Mutations in a minibinder against a bS18 alanine N-acetyltransferase

The binder covered a surface made of a short helical stretch, several strands and the neighbouring loops, where aromatic and aliphatic side chains lay among charged ones. This surface belonged to the [ribosomal protein bS18]-alanine N-acetyltransferase of Mycoplasmatota.

Target sequence, possibly a single domain of the protein: MIRKAIPNDIVHIVNLENKVFTQTLGETFLYDEFMLNPFSHYFVIEEHNQFIGYIGFRAFDENSEMMNFAIDPEHQHQGYGSKLLLFGLEHLNSLGVKTLVLEVRKSNKNAIEFYEKFGFIQSHIRKNYYEKEDAIVYIKEV

Starting binder, a helical design of 89 residues: MSEERKEEVLEKLKERAAEYAEEGGKKLIALKFAVKDAIYYVRFGYIAVFFVRQLMEDADVDIDEFDEDDMEEFIDIVEKLVDKYEAEQ

Modelled complex:
């Protein structure tokens, strides 16, 4: 089941971020996104009331950016990430968005392969974007 | 960045921010989040700069060209524009 994220999801999102990311959005940022930012679009995927993962975007006019995307390690490789990404892309399309941009650590080979599989195209490199690691910028037409 | 390039970039950003502020509505809200994003950038290094980047495209400037002082000037300019146009509502 995929649904819009709500404030009660923040604790589950923060717990997941701490498992899988070295830099996290955090509770205060997420509260502002959910309660104050009308351009944010966050969704959760869950089964039997169990939190599995989330995806977050910001969209304005024809442009969008993926803020974060994670599936709980216990549920990876079961198609949840693909379902959540495809749902998010369809939602952005319904808003009139034409492009989606994301940044990924140069060392994150699994994410790179995943995004390229879904038609993201490498645009450029941002030097030292993640402190001491370069980021690859990917762009997808939505 | 040279002082001449810096002045050119900040003037272009000011012009774009003024256009957003005059239009109002969602554009004015986007400016408010641009200020918020820029403050997070200055305090915490980097979290999100989506709205700042939206304004920079017309200036042909990568956000990586801005140092902390440049970003502080951006904040000051746009805050004043937001305050001006909100007071006129």

All structures and changes in binding came from computation, with nothing measured by experiment. Each round mutated the baseline, meaning the best design so far. The starting binder met the target through its second helix (including positions 26 to 40), its third helix (including positions 50 to 57) and the loop between them.

In round 1, computed binding went down sharply with Lys27→Gly/Ala48→Gly. Binder Lys27 had rested against target Phe60, and Ala48 in the loop against target Met67, but the variant could not be placed reliably. Glycine removes side-chain contacts and loosens the backbone, either of which may have mattered.

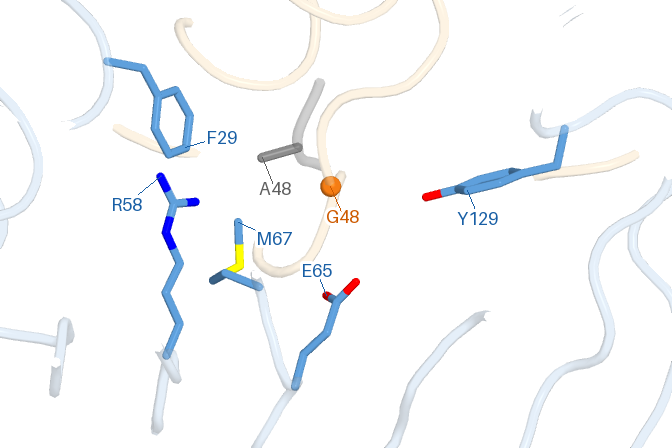
Ala48→Gly is shown with the old side chain in gray, the new residue in orange and target Phe29, Arg58, Glu65, Met67 and Tyr129 in blue. These views use one predicted model apiece and draw its polar contacts as dashes; the discussion ignores those that don't recur across predictions.

In round 2, Ile29→Val/Ala30→Met was predicted to be helpful and became the baseline. On the second helix, Val29 kept the contacts with target Pro38 and Phe39, while Met30, like the alanine, lay against target Phe39 and Phe60. The longer, flexible methionine may have filled the space by these rings better, although neither mutation was tested alone. Binder Ile47 also gained contact with target Tyr129, and binder Gln54 stopped packing against target Asn63.

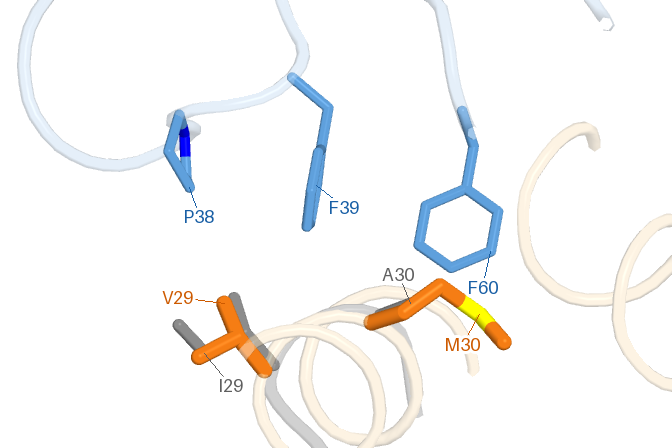
Ile29→Val/Ala30→Met is shown with target Pro38, Phe39 and Phe60.

The predicted effect of Phe50→Ser/Gln54→Tyr in round 3 was negative. Binder Phe50 had spread across target Arg58, Ala59, Phe60, Asn63, Ser64 and Glu65, whereas serine only hydrogen-bonded to Arg58 and touched Glu65. Tyr54 exchanged the glutamine's hydrogen bond to target Asn63 for one to Asp61 and contact with Phe60, and binder Phe33 lost target Pro38. The new polar contacts apparently did not make up for the ring's broad coverage.

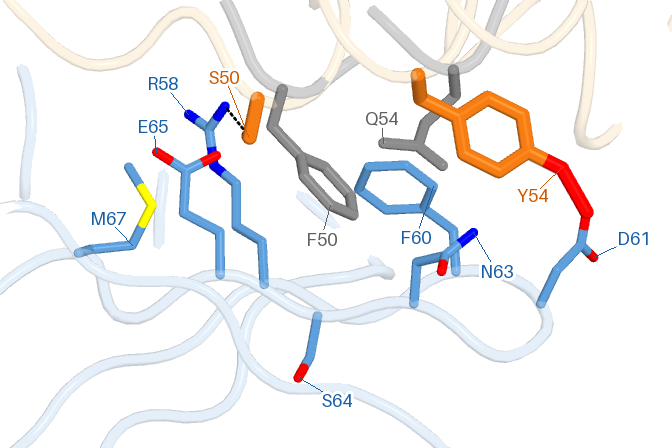
Phe50→Ser/Gln54→Tyr is shown with target Arg58, Phe60, Asp61, Asn63 and Glu65.

Round 4 tried Lys26→Met/Ile47→Phe/Phe50→His, which was expected to hurt badly. No dependable binding arrangement emerged. Binder Lys26 had lain along target Phe39 and Phe60 and formed a salt bridge with Asp61, which methionine cannot do. Ile47 had touched target Tyr129, and Phe50 had covered the strands. The lost charge and the more polar ring at position 50 were both plausible causes.

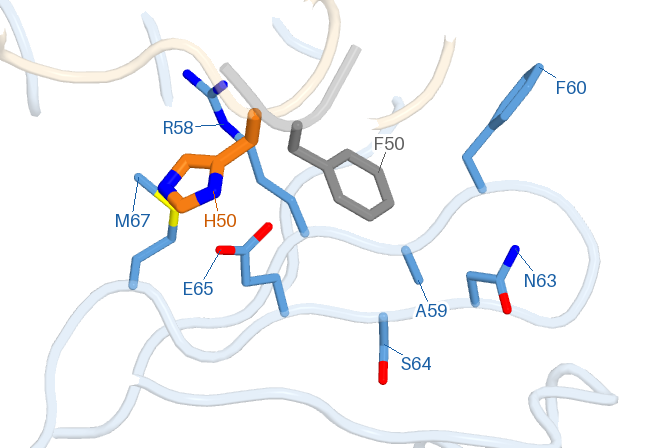
Phe50→His is shown with target Arg58, Ala59, Phe60, Asn63, Ser64 and Glu65.

In round 5, Phe51→His was predicted to be harmless but offered no clear gain, so the baseline stayed. Histidine kept the phenylalanine's packing against target Phe39 and Arg58 and turned its contact with Asn37 into a hydrogen bond. Binder Tyr40 also gained a hydrogen bond to target Asp32, and Ala48 reached target Phe29. The partly polar site around position 51 seemed to accept either ring.

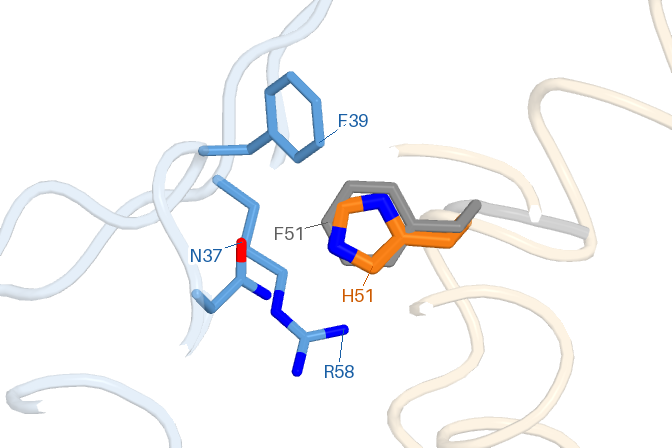
Phe51→His is shown with target Asn37, Phe39 and Arg58.

With Tyr40→Lys/Phe51→Glu in round 6, computed binding went down. The binder sat differently on the target: Lys40 lay against target Phe60, whereas the tyrosine had grazed Asp32. Glu51 formed a salt bridge with target Arg58 but lacked the ring's contacts with Asn37 and Phe39. A charge pair may have been a poor substitute for that packing, though either mutation could have moved the binder.

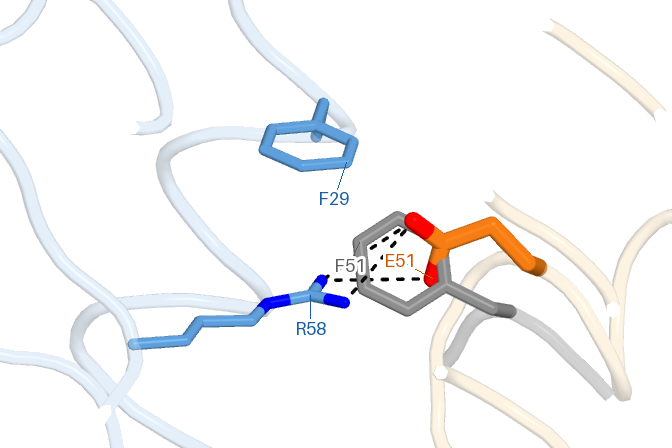
Phe51→Glu is shown with target Phe29 and Arg58, with the old binder laid onto the new pose.

Phe33→Leu/Phe50→Leu/Phe51→Tyr, in round 7, was predicted to be very harmful. Binder Phe33 had covered target Leu36, Asn37 and Pro38, Phe50 the strands, and Phe51 target Asn37, Phe39 and Arg58. The variant's position was uncertain. Reshaping these central side chains together probably spoiled the fit, but no single one could be blamed.

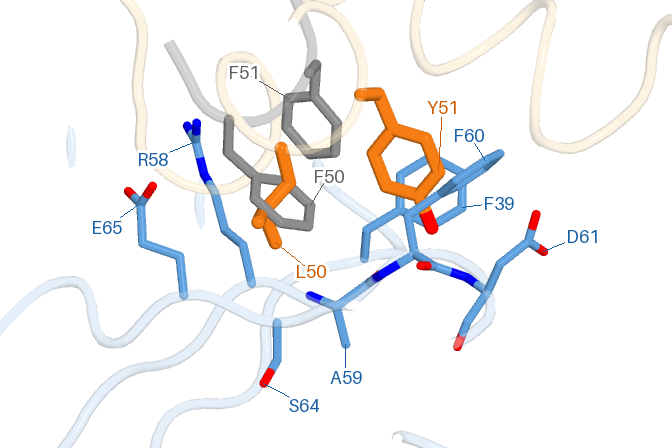
Phe50→Leu/Phe51→Tyr is shown with target Phe39, Arg58, Phe60 and Glu65, with the variant laid onto the earlier design's pose.

In round 8, computed binding went up with Ile47→Arg, which was carried forward. Arginine preserved the loop's contact with target Tyr129 and added a hydrogen bond to the backbone of target Asn128. Binder Asp64 also gained a salt bridge with target Arg126. Arginine likely suited the site because its long stem can lie against a ring while its tip donates hydrogen bonds.

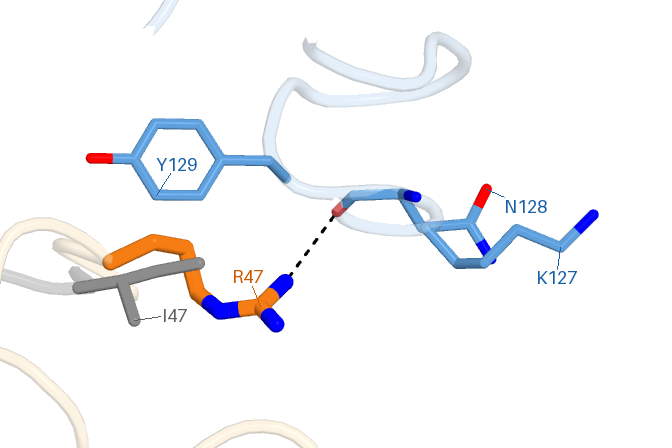
Ile47→Arg is shown with target Lys127, Asn128 and Tyr129.

Round 9 introduced Phe51→Tyr/Asp64→Ile, and the predicted effect was strongly negative. The complex could not be modelled with confidence. Isoleucine could not keep the salt bridge from binder Asp64 to target Arg126, and the tyrosine hydroxyl may have crowded the site formed by target Asn37, Phe39 and Arg58. As in round 7, the tyrosine's own effect was not isolated.

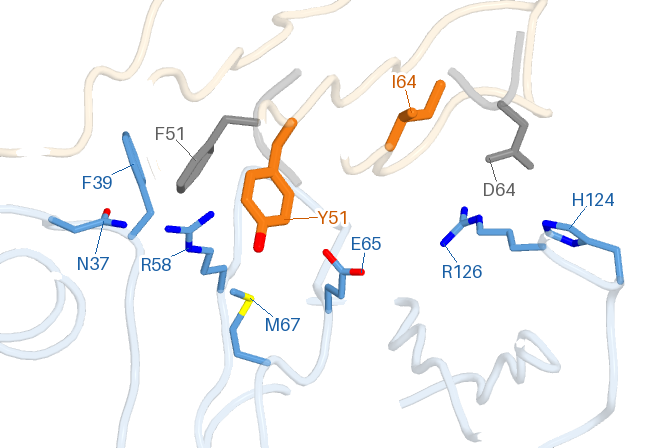
Phe51→Tyr/Asp64→Ile is shown with target Asn37, Phe39, Arg58 and Arg126, with the variant laid onto the earlier design's pose.

In round 10, Lys26→Arg/Asp37→Gly/Tyr46→Val was expected to hurt. Arg26 reproduced the lysine's contacts with target Phe39, Phe60 and Asp61, and Val46 met target Phe29 where the tyrosine had brushed Leu25. Gly37 gave up the salt bridge to target Arg58 and may have weakened the helix, making it the likeliest cause. A new salt bridge from binder Arg53 to target Glu103 and packing of Gln54 against target Asn63 did not compensate.

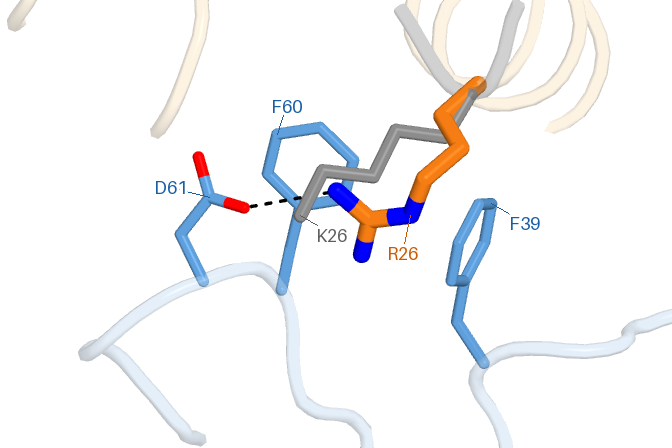
Lys26→Arg is shown with target Phe39, Phe60 and Asp61.

Computed binding fell steeply in round 11, with Lys27→Tyr/Met30→Trp/Phe50→Gln. Binder Lys27 had only skimmed target Phe60, but Met30 had sat against Phe39 and Phe60, and Phe50 across the strands. With no trustworthy model of the complex, excess bulk at position 30 and the missing ring at position 50 remained possible explanations.

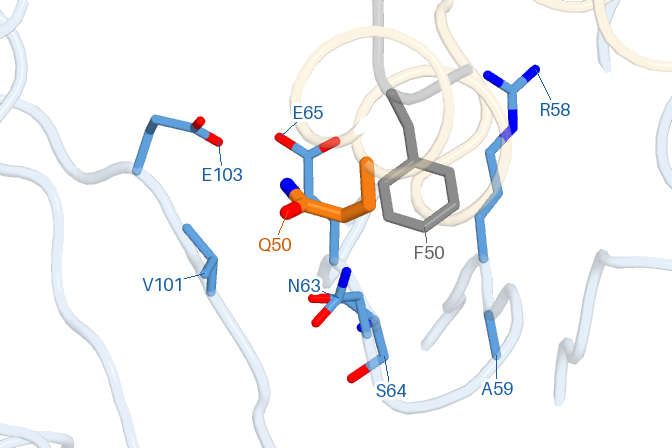
Phe50→Gln is shown with target Arg58, Ala59, Asn63, Ser64 and Glu65, with the variant laid onto the earlier design's pose.

Round 12 repeated Phe51→His on the baseline that now carried Arg47; the predicted effect was neutral, and it was not kept. Histidine again hydrogen-bonded to target Asn37 while lying against Phe39 and Arg58. That bond may have roughly repaid the cost of taking a polar ring out of water.

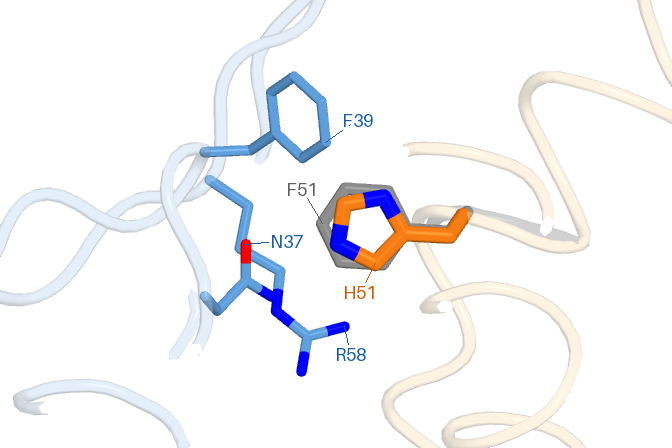
Phe51→His is shown beside target Asn37, Phe39 and Arg58.

In round 13, Tyr46→Pro/Ala48→Asn/Glu68→Val was expected to hurt greatly. The variant had no reliable placement, and the old contacts did little to explain why. Binder Tyr46 had only grazed target Leu25, Ala48 had lightly touched target Arg58, Met67 and Tyr129, and Glu68 on the fourth helix had no lasting contact. Proline or asparagine may have distorted the binder's loop.

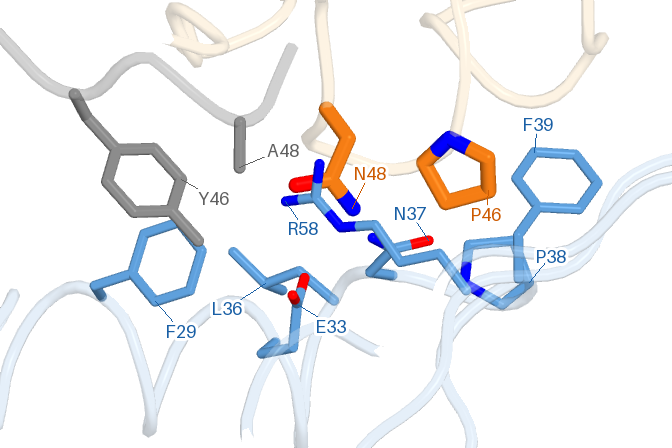
Tyr46→Pro/Ala48→Asn is shown with target Phe29, Glu33, Asn37, Phe39 and Arg58, with the variant laid onto the earlier design's pose.

Ala48→Phe left computed binding about level in round 14 and was not adopted. The ring packed against target Leu25 and Met67, replacing the alanine's glancing contacts. There appeared to be room for a large hydrophobic group at this loop position, but little benefit in filling it.

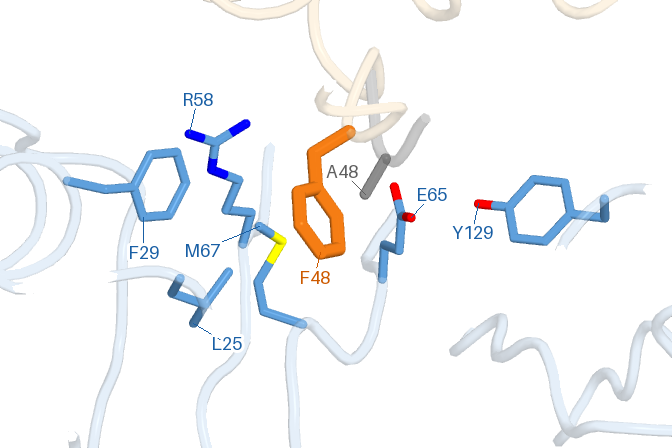
Ala48→Phe is shown with target Leu25, Phe29, Arg58, Met67 and Tyr129.

In round 15, Lys36→His was predicted to be harmless, and the baseline was unchanged. The lysine's salt bridge with target Asp32 disappeared, and histidine found no stable partner. The pair probably contributed little, as is common for salt bridges exposed to water.

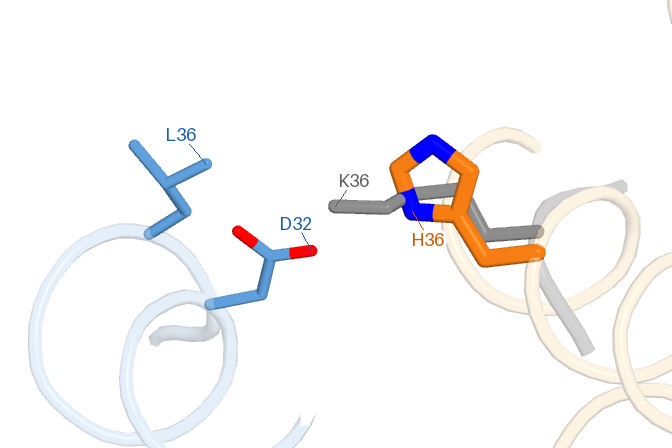
Lys36→His is shown with target Asp32 and Leu36.

The predicted effect of Phe51→Ile/Arg53→Met in round 16 was strongly negative. Binder Arg53 had stood near the like charge of target Arg126, so a neutral replacement might have eased repulsion, yet the variant could not be positioned with confidence. Branched isoleucine may have fitted poorly where a flat ring had met target Asn37, Phe39 and Arg58, although a role for Arg53 could not be excluded.

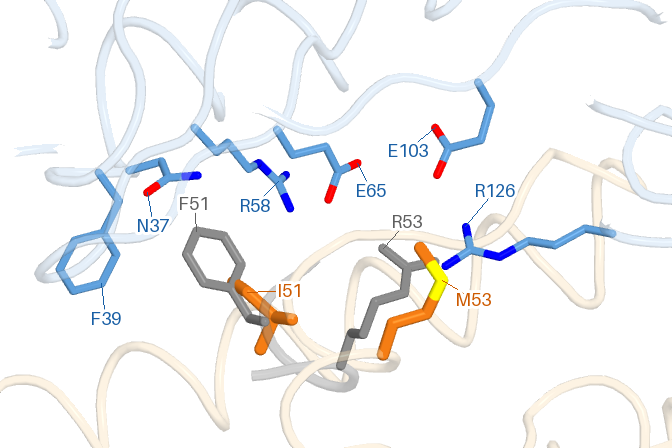
Phe51→Ile/Arg53→Met is shown with target Asn37, Phe39, Arg58, Glu65, Glu103 and Arg126.

In round 17, Phe33→Met/Phe51→His/Met56→Ala was expected to help, and all three mutations entered the baseline. Met33 kept target Leu36 and Asn37 and reached Phe39 instead of Pro38. His51 hydrogen-bonded to target Asn37 and stayed against Phe39 and Arg58, while position 56 had no persistent target contact before or after. Binder Tyr40 gained a hydrogen bond to target Asp32, and target Asn63 gained packing from binder Gln54 and a hydrogen bond from binder Glu57. Since His51 alone had been neutral, the gain presumably involved the other mutations or the combination.

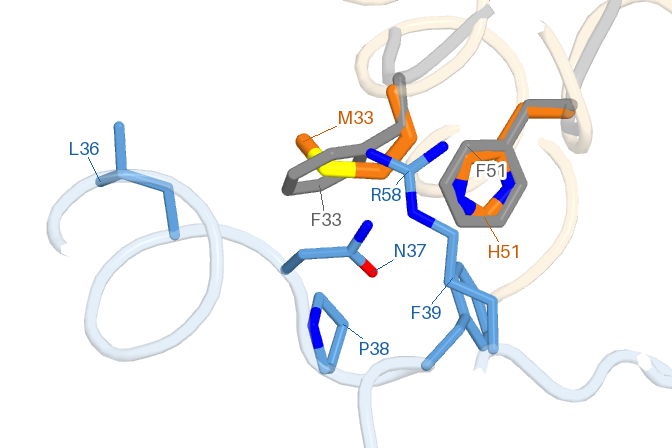
Phe33→Met/Phe51→His is shown with target Leu36, Asn37, Pro38, Phe39 and Arg58.

Met30→Trp, in round 18, was predicted to be very harmful. Tryptophan still touched target Phe39 and Phe60, but binder Lys26 lost its salt bridge to target Asp61, and Gln54 lost target Phe60 while Lys27 gained it. The rigid double ring was probably too bulky and displaced its neighbours, which would also fit round 11.

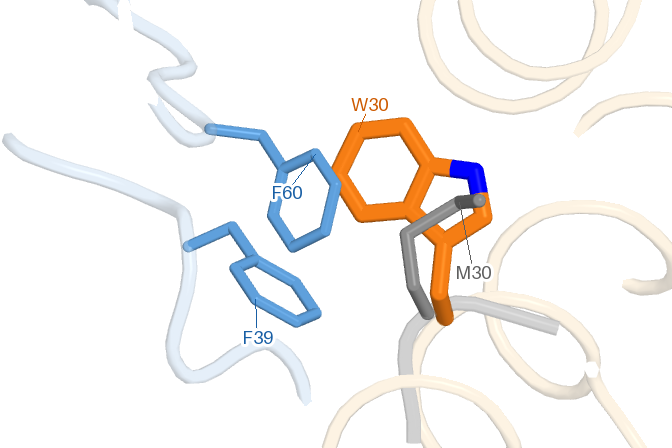
Met30→Trp is shown with target Phe39 and Phe60.

In round 19, computed binding went down sharply with Met33→Gln. Glutamine kept contact with target Asn37 but lost Leu36 and Phe39. The hydrogen bond from binder His51 to target Asn37 also vanished, as did the packing of Gln54 against target Phe60 and Asn63. Because glutamine and methionine are similar in length, the result suggested a need for a nonpolar side chain here.

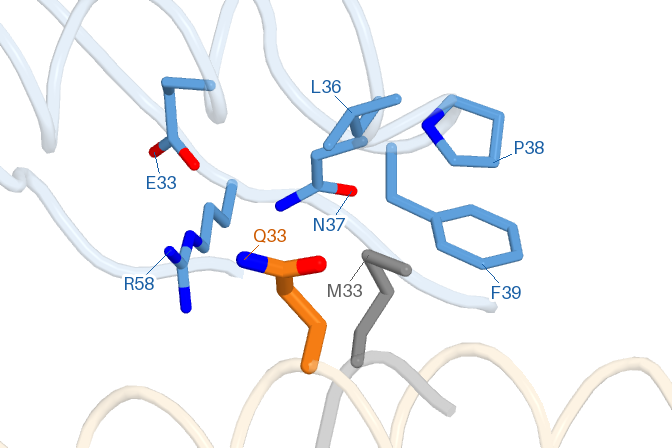
Met33→Gln is shown with target Leu36, Asn37, Pro38 and Phe39.

The best design came from round 17. It carried Ile29→Val/Ala30→Met/Phe33→Met/Ile47→Arg/Phe51→His/Met56→Ala, had a confidently modelled interface, and was far better than the start in predicted binding.

Final sequence: MSEERKEEVLEKLKERAAEYAEEGGKKLVMLKMAVKDAIYYVRFGYRAVFHVRQLAEDADVDIDEFDEDDMEEFIDIVEKLVDKYEAEQ

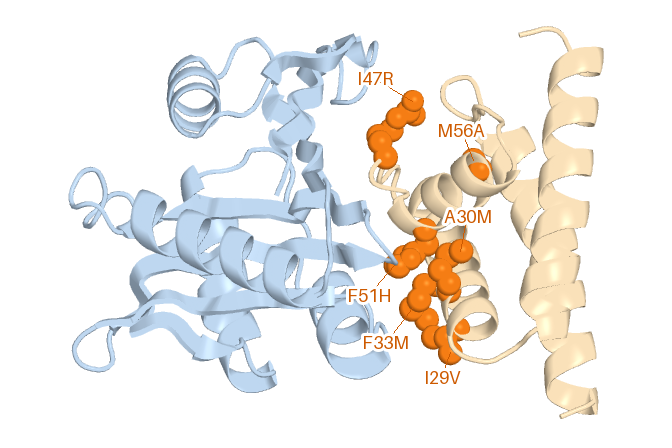
The whole final complex is shown with the target in pale blue, the binder in pale orange and the side chains that differ from the start as orange spheres.

Overall, the predictions favored nonpolar side chains at binder positions 29, 30 and 33 against the target patch of Leu36, Pro38, Phe39 and Phe60, with valine and two flexible methionines the best set tried. They favored phenylalanine at position 50 across the target strands, and phenylalanine or histidine at 51 beside target Asn37, Phe39 and Arg58. Arginine was preferred to isoleucine at 47, against target Tyr129, although its hydrogen bond to Asn128 was absent from the final model. Around these, the best design kept salt bridges from binder Lys26, Asp37 and Asp64 to target Asp61, Arg58 and Arg126, respectively, none of them tested alone. The charge at binder position 36 and added bulk at 48 mattered little.

The predictions most clearly disfavored tryptophan at binder position 30 and glutamine at 33. On the weaker evidence of combined mutations, they also argued against replacing Phe50, placing glutamate, isoleucine or tyrosine at 51, and introducing glycine or proline into the second helix or the loop after it.